# Reshaping a minibinder for a SocA-like Panacea domain

Target sequence: MDLEQGVMGLPYRAKTIALFFLELGDKEGIDISPMKMQKLIYFAHGWCLAINGLPLIEESIEAWRYGPVISNIYYWLRQFGSQPIQLFDLDVEPQDFARLKMLRQDGETVQLLHKVWDVYKGYDAIELSTMTHLPESPWEEARVKVPKEKFNVTIEDQQIRQYFIEQFSKAHMSAV

Starting binder sequence: RRRRRRAQEESHRELASIAGDDGGSPLSFSESLELLYEAMKATAERARRESGSSSPFADAWRNYASQPQ

Structure prediction before any mutation:
């Protein structure tokens, strides 16, 4: 068995993806707030579903009252409120860095994450949040099926993939 | 198992078909990613235009920070 190339390690922990984006932000001098991080991971997951048919992260994405959220990332980062995440204040263990090293060896996923970063890094958290609330979004579809009081509804990966495929289709209709 | 590779290949074929590149050779991952990248950019710009103001979510960061456990 040749393990040098072609190993696709999907899915990853959402924290691993977050650390990858934090590293990019640090290199480029771009601050990332907790809400912006949530949206970066959400979009990366959706486009990963579109190109790979497989989830990027192992955690579920939930439809909270004010948008899609990955719950363990919320609690991990909530100390920063609306301020930029500070890596030296984060609870990061040695195995998190080992997982980040494994991610870096996954060339296809790294290429995807760089493209996602390149597209979304220049939008602020409010703009990104707004994009997740558009009509017929996965968030909206998950919310309409449950009572308004229920706040931790799972958004199924199948719904997310379908939405991002539809967005891909809209972008390419004129190219036919 | 190779189920993951098969799912990826099916997705590449689906994207190629949608984009009008479904002739002969299957797309590489890099080729599929370039099509996806163009869609990412277009989708983000369309969302910004359709939102218009973005003011309906002016307190999004406050609402996010105060969401229930």
């Amino acid at each position: 068995m040749d393990l040098e190339q072609g190993v696709m390690g999907l899915p990853y922990r959402a924290k691993t993806i977050a650390l990858f984006f934090l590293e990019l932000g640090d290199k480029e001098g771009i601050d990332i707030s907790p809400m912006k991080m949530q949206k970066l991971i959400y979009f990366a997951h959706g486009w990963c579903l579109a190109i790979n048919g497989l989830p990027l992260i192992e955690e579920s994405i939930e439809a909270w009252r004010y948008g899609p959220v990955i719950s363990n990332i919320y609690y991990w980062l909530r100390q920063f409120g609306s301020q930029p995440i500070q890596l030296f204040d984060l609870d990061v263990e040695p195995q998190d860095f080992a997982r980040l090293k494994m991610l870096r060896q996954d060339g296809e996923t790294v290429q995807l994450l760089h493209k996602v970063w390149d597209v979304y890094k220049g939008y602020d958290a409010i703009e990104l949040s707004t994009m997740t609330h558009l009509p017929e979004s996965p968030w909206e579809e998950a919310r309409v099926k449950v009572p308004k009081e229920k706040f931790n509804v799972t958004i199924e990966d199948q719904q997310i993939r379908q939405y991002f495929i539809e967005q891909f289709s809209k972008a390419h209709m004129s190219a036919v | 198992r190779r189920r993951r590779r098969r799912a990826q290949e099916e997705s590449h074929r689906e994207l190629a078909s949608i984009a009008g590149d479904d002739g002969g050779s299957p797309l590489s991952f890099s080729e599929s990613l370039e099509l996806l990248y163009e869609a990412m950019k277009a989708t983000a710009e369309r969302a910004r235009r359709e939102s218009g103001s973005s003011s309906p979510f002016a307190d999004a960061w406050r609402n996010y920070a105060s969401q229930p456990q």

The target is an antitoxin SocA-like Panacea domain-containing protein from Cyanobacteriota, possibly just one domain of it. Our 69-residue minibinder lays its first two helices over the target's hydrophobic W47, I51 and F168, with charged E108, K115 and R161 nearby. Its third helix and tail reach another patch, around the target's M35, W64, Y66 and Y74.

All structures and outcomes here are computed rather than measured, so real binding may differ. Each variant is built on, and compared with, the best design so far, called the template.

## 1. Positions 7, 67 and 69

Q: Do A to I at position 7, Q to L at 67 and Q to R at 69 weaken predicted binding?

A: No, they strengthen it. In helix 1, I7 adds target G53 to its contact with L54. In the tail, L67 trades target Y66 for M35, while R69 lies against target W64 and F151 and forms a backbone hydrogen bond with target R65. A better-anchored tail may help, though no substitution is tested alone. This variant becomes the template.

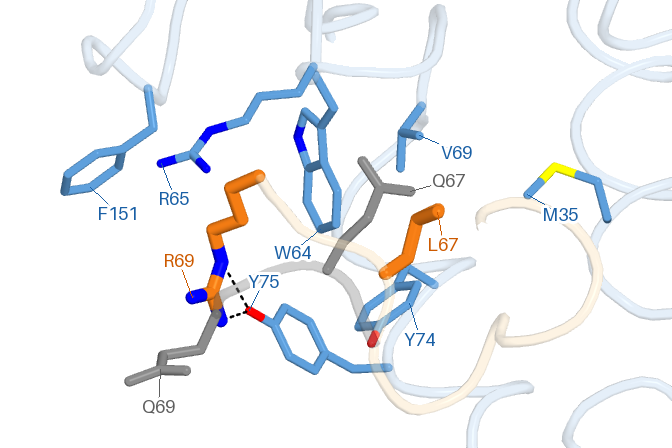
Q to L at 67 and Q to R at 69, with old side chains gray, new ones orange, and target residues including M35, W64 and F151 blue. Dashes in these pictures mark polar contacts in a single prediction; the text goes by what most predictions agree on, which may be fewer bonds.

## 2. Positions 11, 14, 61 and 66

Q: What affinity change is expected from S to V at position 11, E to L at 14, W to E at 61 and S to G at 66?

A: A decrease. The template holds target R161 through a hydrogen bond from S11 and a salt bridge from E14. Valine and leucine side chains can supply neither, a likely cost. Binder E61 gives up target Y66 and H133 but bonds to S33, and position 66 hardly engages either way.

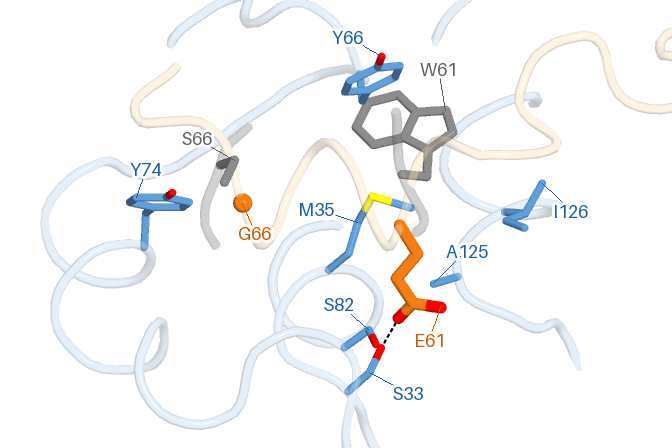
W to E at 61 and S to G at 66, with target S33, M35 and Y74.

## 3. Positions 11, 29 and 60

Q: With S to Y at position 11, F to K at 29 and A to S at 60, is the variant predicted to bind more tightly than the template?

A: No, far less tightly. Binder S11 nestles beside target N52, G53 and R161, whereas Y11 ends up against F168, S169 and H172. Neighboring contacts vanish too, suggesting that the bulky ring displaces helix 1. Binder K29 gains a salt bridge to target E108 but leaves I51.

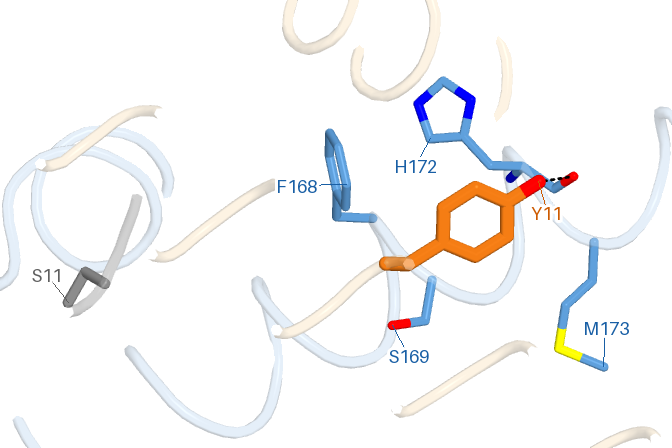
S to Y at 11 near target F168, S169 and H172, with the old binder laid onto the new pose.

## 4. Positions 18, 44, 57 and 60

Q: What do I to N at position 18, A to M at 44, F to M at 57 and A to D at 60 do to the modelled interaction?

A: They loosen it. Binder N18 adds a hydrogen bond to target S169, and M44 reaches target Y120 and M131. However, binder positions 57 and 61 both lose target Y66. That loss, or putting a polar group beside target F168, may outweigh the gains.

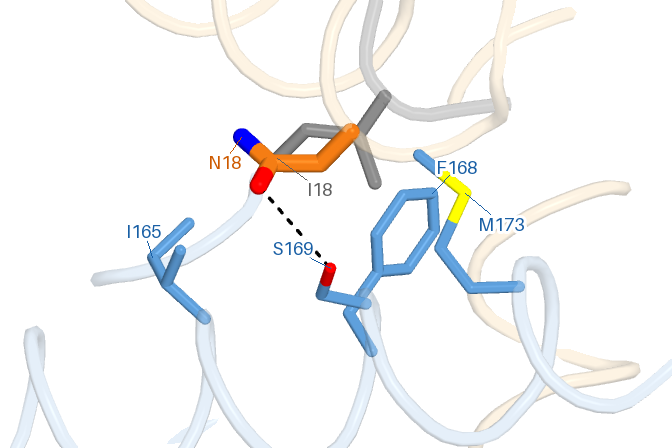
I to N at 18, beside target F168 and S169.

## 5. Positions 33, 35, 37 and 64

Q: Do L to F at positions 33 and 35, Y to F at 37 and Y to Q at 64 give a better predicted binder?

A: No, a much worse one. The binder's Y64 sits among target P34, M35, Y74 and R78, while Q64 reaches only Y66. Emptying that pocket is a plausible cause, but helix 2 suffers too: F33 loses target I51 and L112, and F37 lacks the hydroxyl that bonds to target D118.

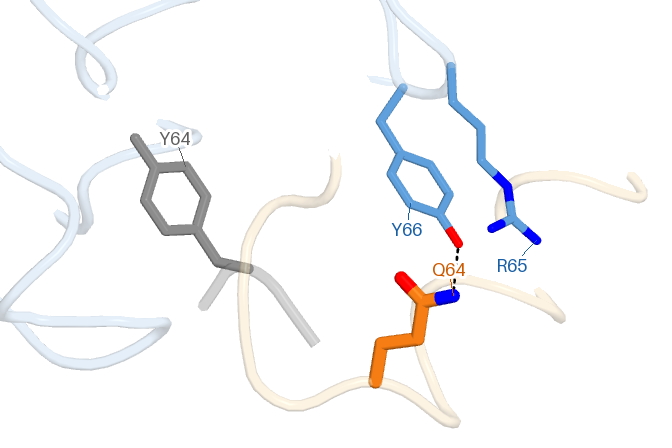
Y to Q at 64 near target R65 and Y66, with the old binder overlaid on the new pose.

## 6. Positions 29, 39 and 57

Q: Do F to Y at position 29, A to I at 39 and F to Y at 57 weaken predicted binding?

A: Yes, they do. Each adds something: Y29 bonds to the backbone of target E108, I39 reaches target A171 and H172, and Y57 meets target W139. Yet binder L35 loses its hold on H172, so the larger residue at 39 may be crowding its neighbor.

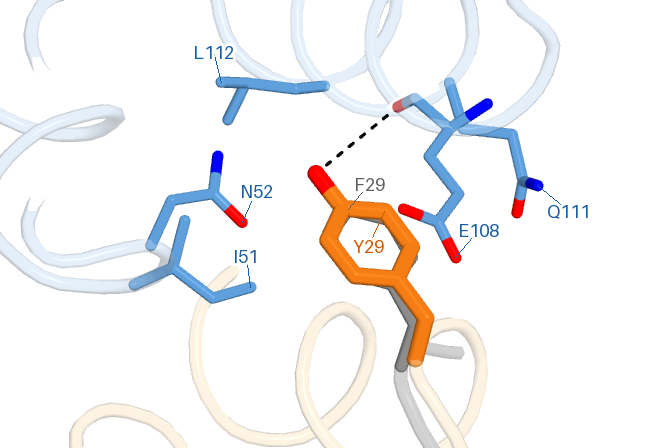
F to Y at 29, beside target I51 and E108.

## 7. Positions 5, 34, 39 and 44

Q: How is affinity expected to change with R to H at position 5, E to W at 34, A to L at 39 and A to W at 44?

A: It falls sharply. The salt bridges from binder R5 to target E108 and from binder E34 to target K115 disappear. W44 fits in among target F43, Y120 and Y123, but the added bulk at 39 and 44 may disturb how helix 2 sits.

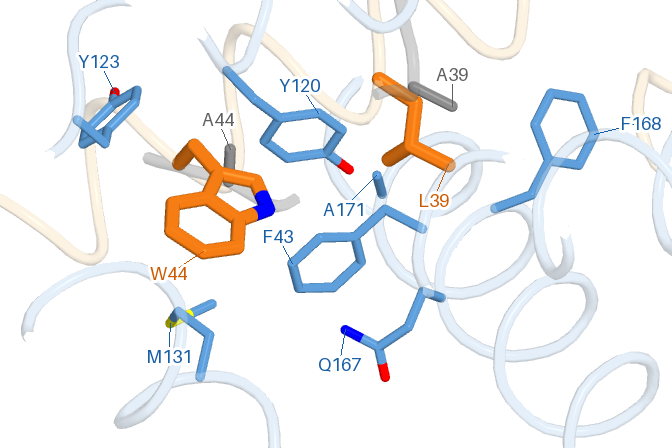
A to W at 44 and A to L at 39, with target Y120, Y123 and F168.

## 8. Positions 5, 12, 14 and 35

Q: Do R to Y at position 5, H to R at 12, E to D at 14 and L to Y at 35 make predicted binding tighter?

A: No, looser. Binder R12 takes over the salt bridge to target E108 from position 5, but gives up I51. D14 keeps its charge yet only grazes target R161, probably because aspartate is too short. Y35 retains the leucine's partners.

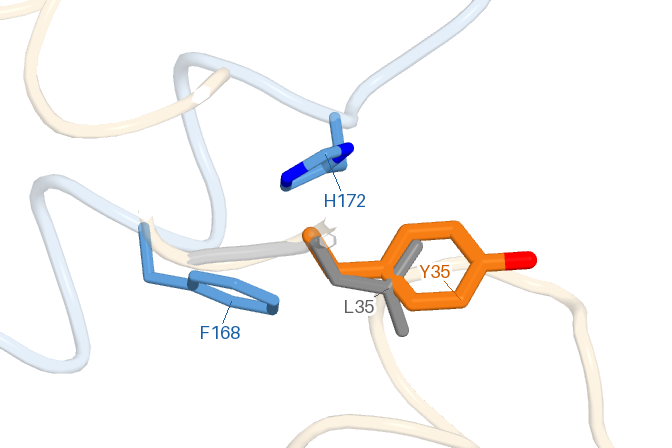
L to Y at 35, against target F168 and H172.

## 9. Positions 14, 29, 35 and 45

Q: What happens to the modelled interaction with E to S at position 14, F to V at 29, L to I at 35 and E to Y at 45?

A: It loosens greatly. Binder S14 loses target R161, V29 loses target I51, and I35 loses target H172. Position 45 stays peripheral. With binder R4 and Q8 also shedding hydrogen bonds, the damage seems spread across helices 1 and 2.

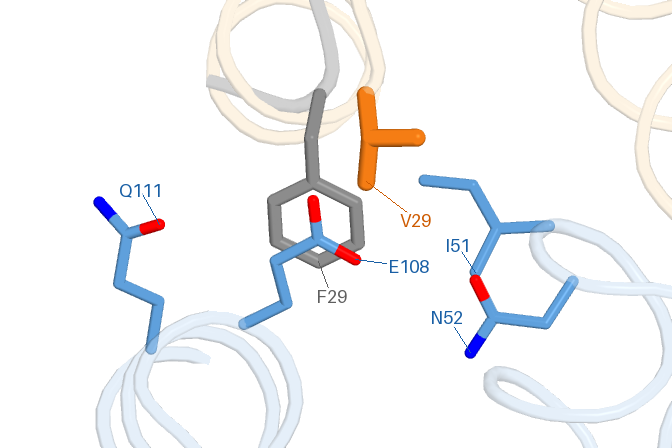
F to V at 29, with target I51 and E108.

## 10. Positions 47, 56, 61 and 65

Q: Is the variant with A to G at position 47, P to E at 56, W to H at 61 and A to R at 65 predicted to be the better binder?

A: Yes, it is. The smaller, polar H61 keeps target M35, hydrogen-bonds to S33 and meets S82 and A125. The binder's new R65 bonds to the backbone of target Q79 and rests on G81, while G47 and E56 only skim the target.

These gains may offset binder Y64 losing its bond to target Q38, though the credit cannot be divided. All four substitutions enter the template.

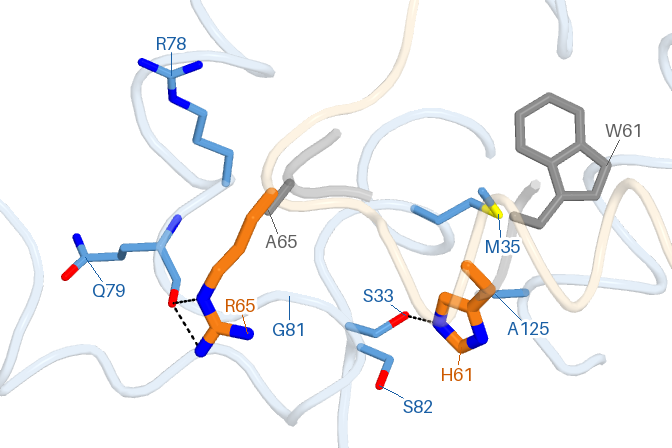
W to H at 61 and A to R at 65, with target S33, M35, Q79 and G81.

## 11. Positions 4, 11 and 33

Q: Do R to Y at position 4, S to K at 11 and L to M at 33 weaken predicted binding?

A: Yes. Binder K11 gives up serine's hydrogen bonds and puts a positive charge beside target R161, where repulsion is likely. Y4 also loses the bond to the backbone of target L10, and M33 slips off target Q111.

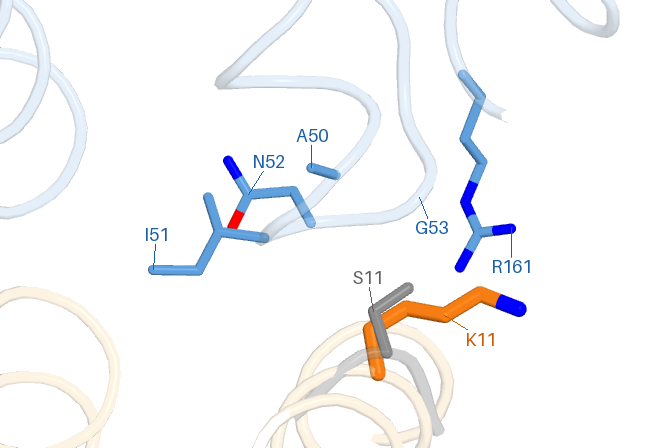
S to K at 11, near target N52, G53 and R161.

## 12. Positions 15, 46, 58 and 69

Q: What is the expected affinity change for L to M at position 15, R to Q at 46, A to L at 58 and R to Q at 69?

A: A decrease. Binder M15 and Q69 largely preserve the old contacts, and L58 settles against target I126. The clearest loss, and a possible cause, is at 46: arginine bonds to target Q167 and lies along K170, while glutamine finds no lasting partner.

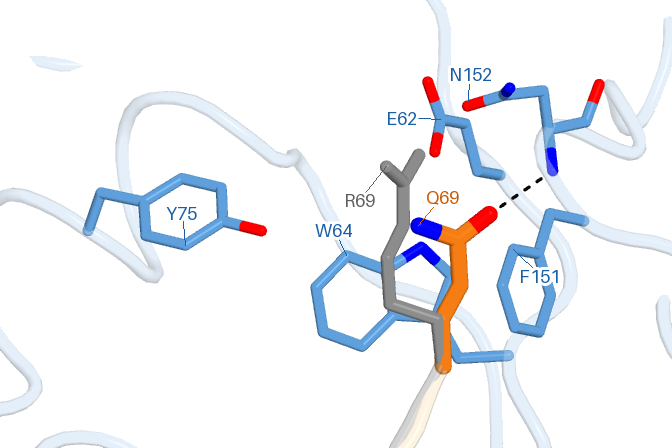
R to Q at 69, with target W64, F151 and N152.

## 13. Positions 14, 32, 36 and 68

Q: With E to Y at position 14, S to E at 32, L to F at 36 and P to L at 68, is binding expected to be tighter?

A: No, much weaker. Binder Y14 abandons target R161 for F168 and H172, and I7 comes away from target G53 and L54, suggesting a shifted helix 1. Binder E32 and F36 also bring charge and bulk, respectively, against the target's hydrophobic I51.

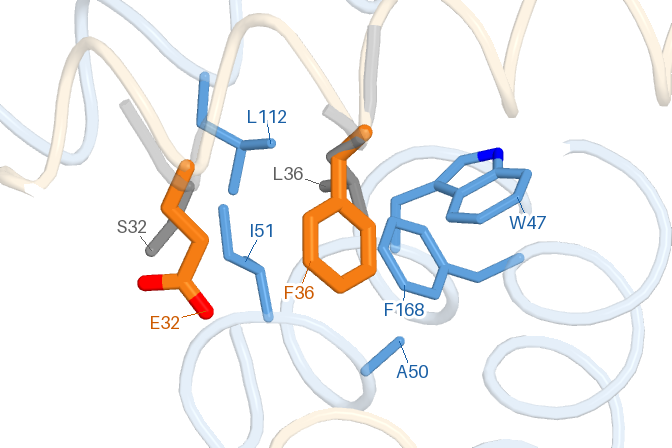
L to F at 36 and S to E at 32, with target W47, I51 and F168.

## 14. Positions 36, 45, 60 and 64

Q: What do L to M at position 36, E to I at 45, A to L at 60 and Y to E at 64 do to the predicted interaction?

A: They loosen it. Like glutamine before it, E64 leaves the pocket around target P34, M35 and Y74 for Y66, and binder H61 loses its bond to target S33. The other substitutions keep their partners, making the missing ring the main suspect.

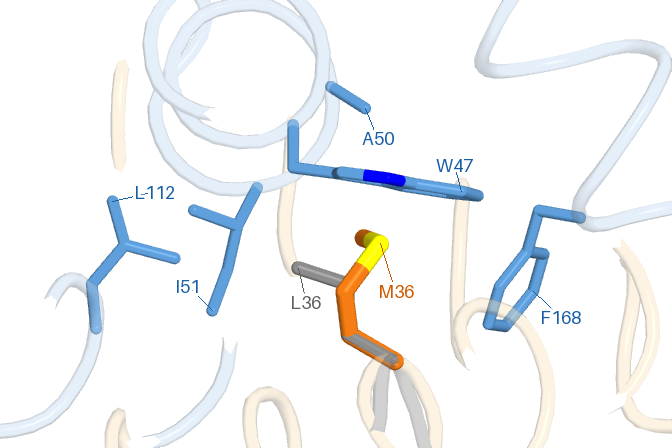
L to M at 36, among target W47, I51 and F168.

## 15. Positions 29, 30 and 33

Q: Do F to Q at position 29, S to D at 30 and L to T at 33 make a better predicted binder?

A: No, a worse one. Binder F29 and L33 both cover target I51, and their polar replacements do not. Q29 and D30 find no stable partner, while T33 keeps only target K115. This end of helix 2 appears to need hydrophobic side chains.

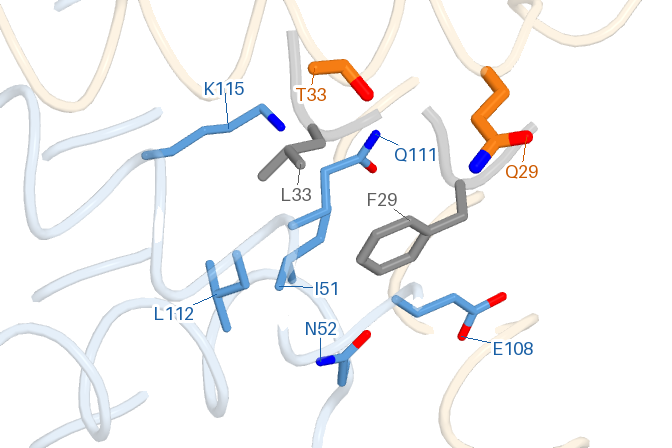
L to T at 33 and F to Q at 29, with target I51, L112 and K115.

## 16. Positions 14, 39, 67 and 68

Q: Do E to F at position 14, A to T at 39, L to D at 67 and P to F at 68 weaken modelled binding?

A: Yes, severely. Binder F14 forfeits the salt bridge to target R161. Charged D67 leaves the target's aromatic W64 and Y74, although F68 moves onto them. With T39, binder L35 loses target H172, again hinting at limited room around position 39.

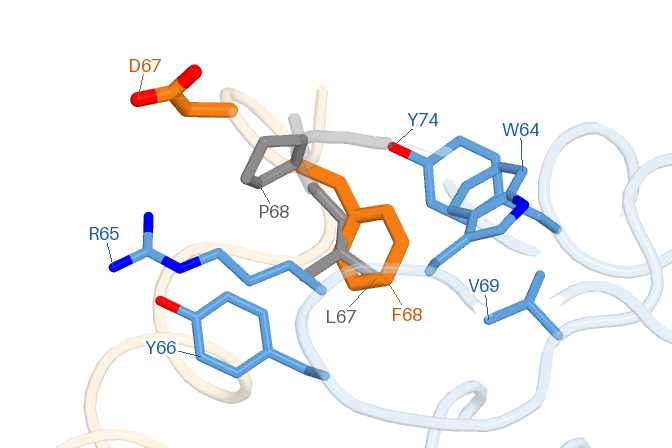
P to F at 68 and L to D at 67, with target W64, Y66 and Y74.

## 17. Positions 11, 46 and 61

Q: What affinity change is expected from S to A at position 11, R to M at 46 and H to Y at 61?

A: A drop. Binder A11 lacks the hydroxyl that bonds to target G53 and R161, and M46 lets go of target Q167 and K170. Y61 swaps a bond to target S33 for one to the S82 backbone. The lost polar links probably contribute.

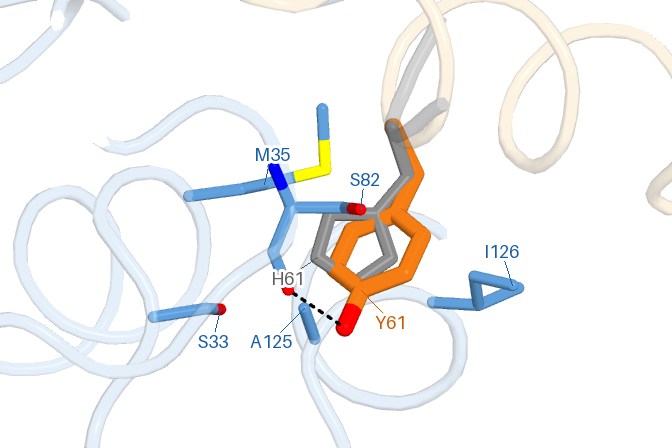
H to Y at 61, with target S33, M35 and S82.

## 18. Positions 8, 29, 30 and 69

Q: With Q to S at position 8, F to Y at 29, S to L at 30 and R to L at 69, is the variant predicted to bind more tightly?

A: No, less tightly. Binder S8 loses target E108, though Y29 bonds to that residue's backbone. L69 still covers target W64 and F151 but drops the hydrogen bonds to target R65 and N152. Neighboring tail residues lose contacts too, suggesting a looser anchor.

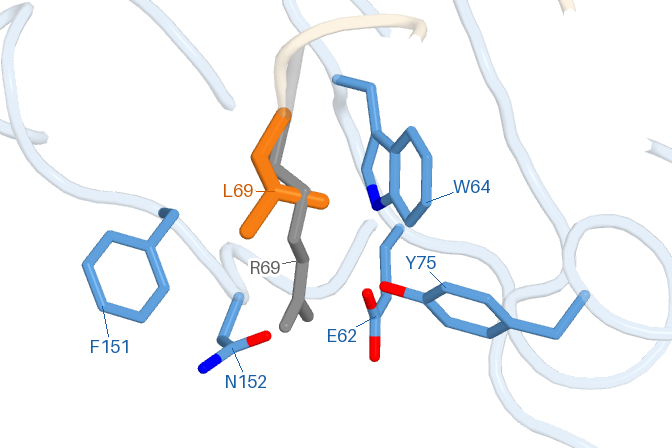
R to L at 69, with target W64, F151 and N152.

## The resulting design

Variant 10 is the best predicted binder overall. It carries I7, L67 and R69 from variant 1, plus G47, E56, H61 and R65.

Final sequence: RRRRRRIQEESHRELASIAGDDGGSPLSFSESLELLYEAMKATAERGRRESGSSSEFADAHRNYRSLPR

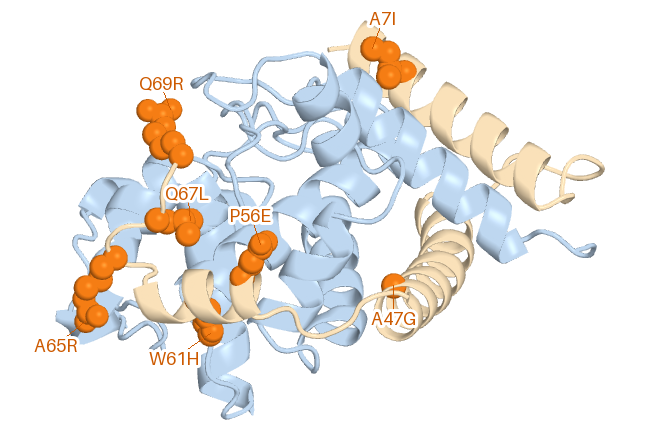
The final complex, with the target pale blue, the binder pale orange and side chains that differ from the start as orange spheres.

## What this target wants

Because substitutions always come in groups, these preferences are inferences. The predictions favor a hydrophobic center, with binder L15, F29, L33, L35, L36 and M40 covering the surface around target W47, I51 and F168. Alanine suits positions 39 and 44, since every variant enlarging either fares worse.

Around that center, they favor well-matched polar partners: a small serine at 11 and a full-length glutamate at 14 for target R161, and arginine at 46 for target Q167.

At the other patch, they favor tyrosine at 64 and leucine at 67 against target Y74, supported by hydrogen bonds from histidine at 61 and arginines at 65 and 69. They argue against bulk or positive charge at 11, against losing the ring at 64, and against replacing the hydrophobic side chains at 29, 33 or 67 with polar ones.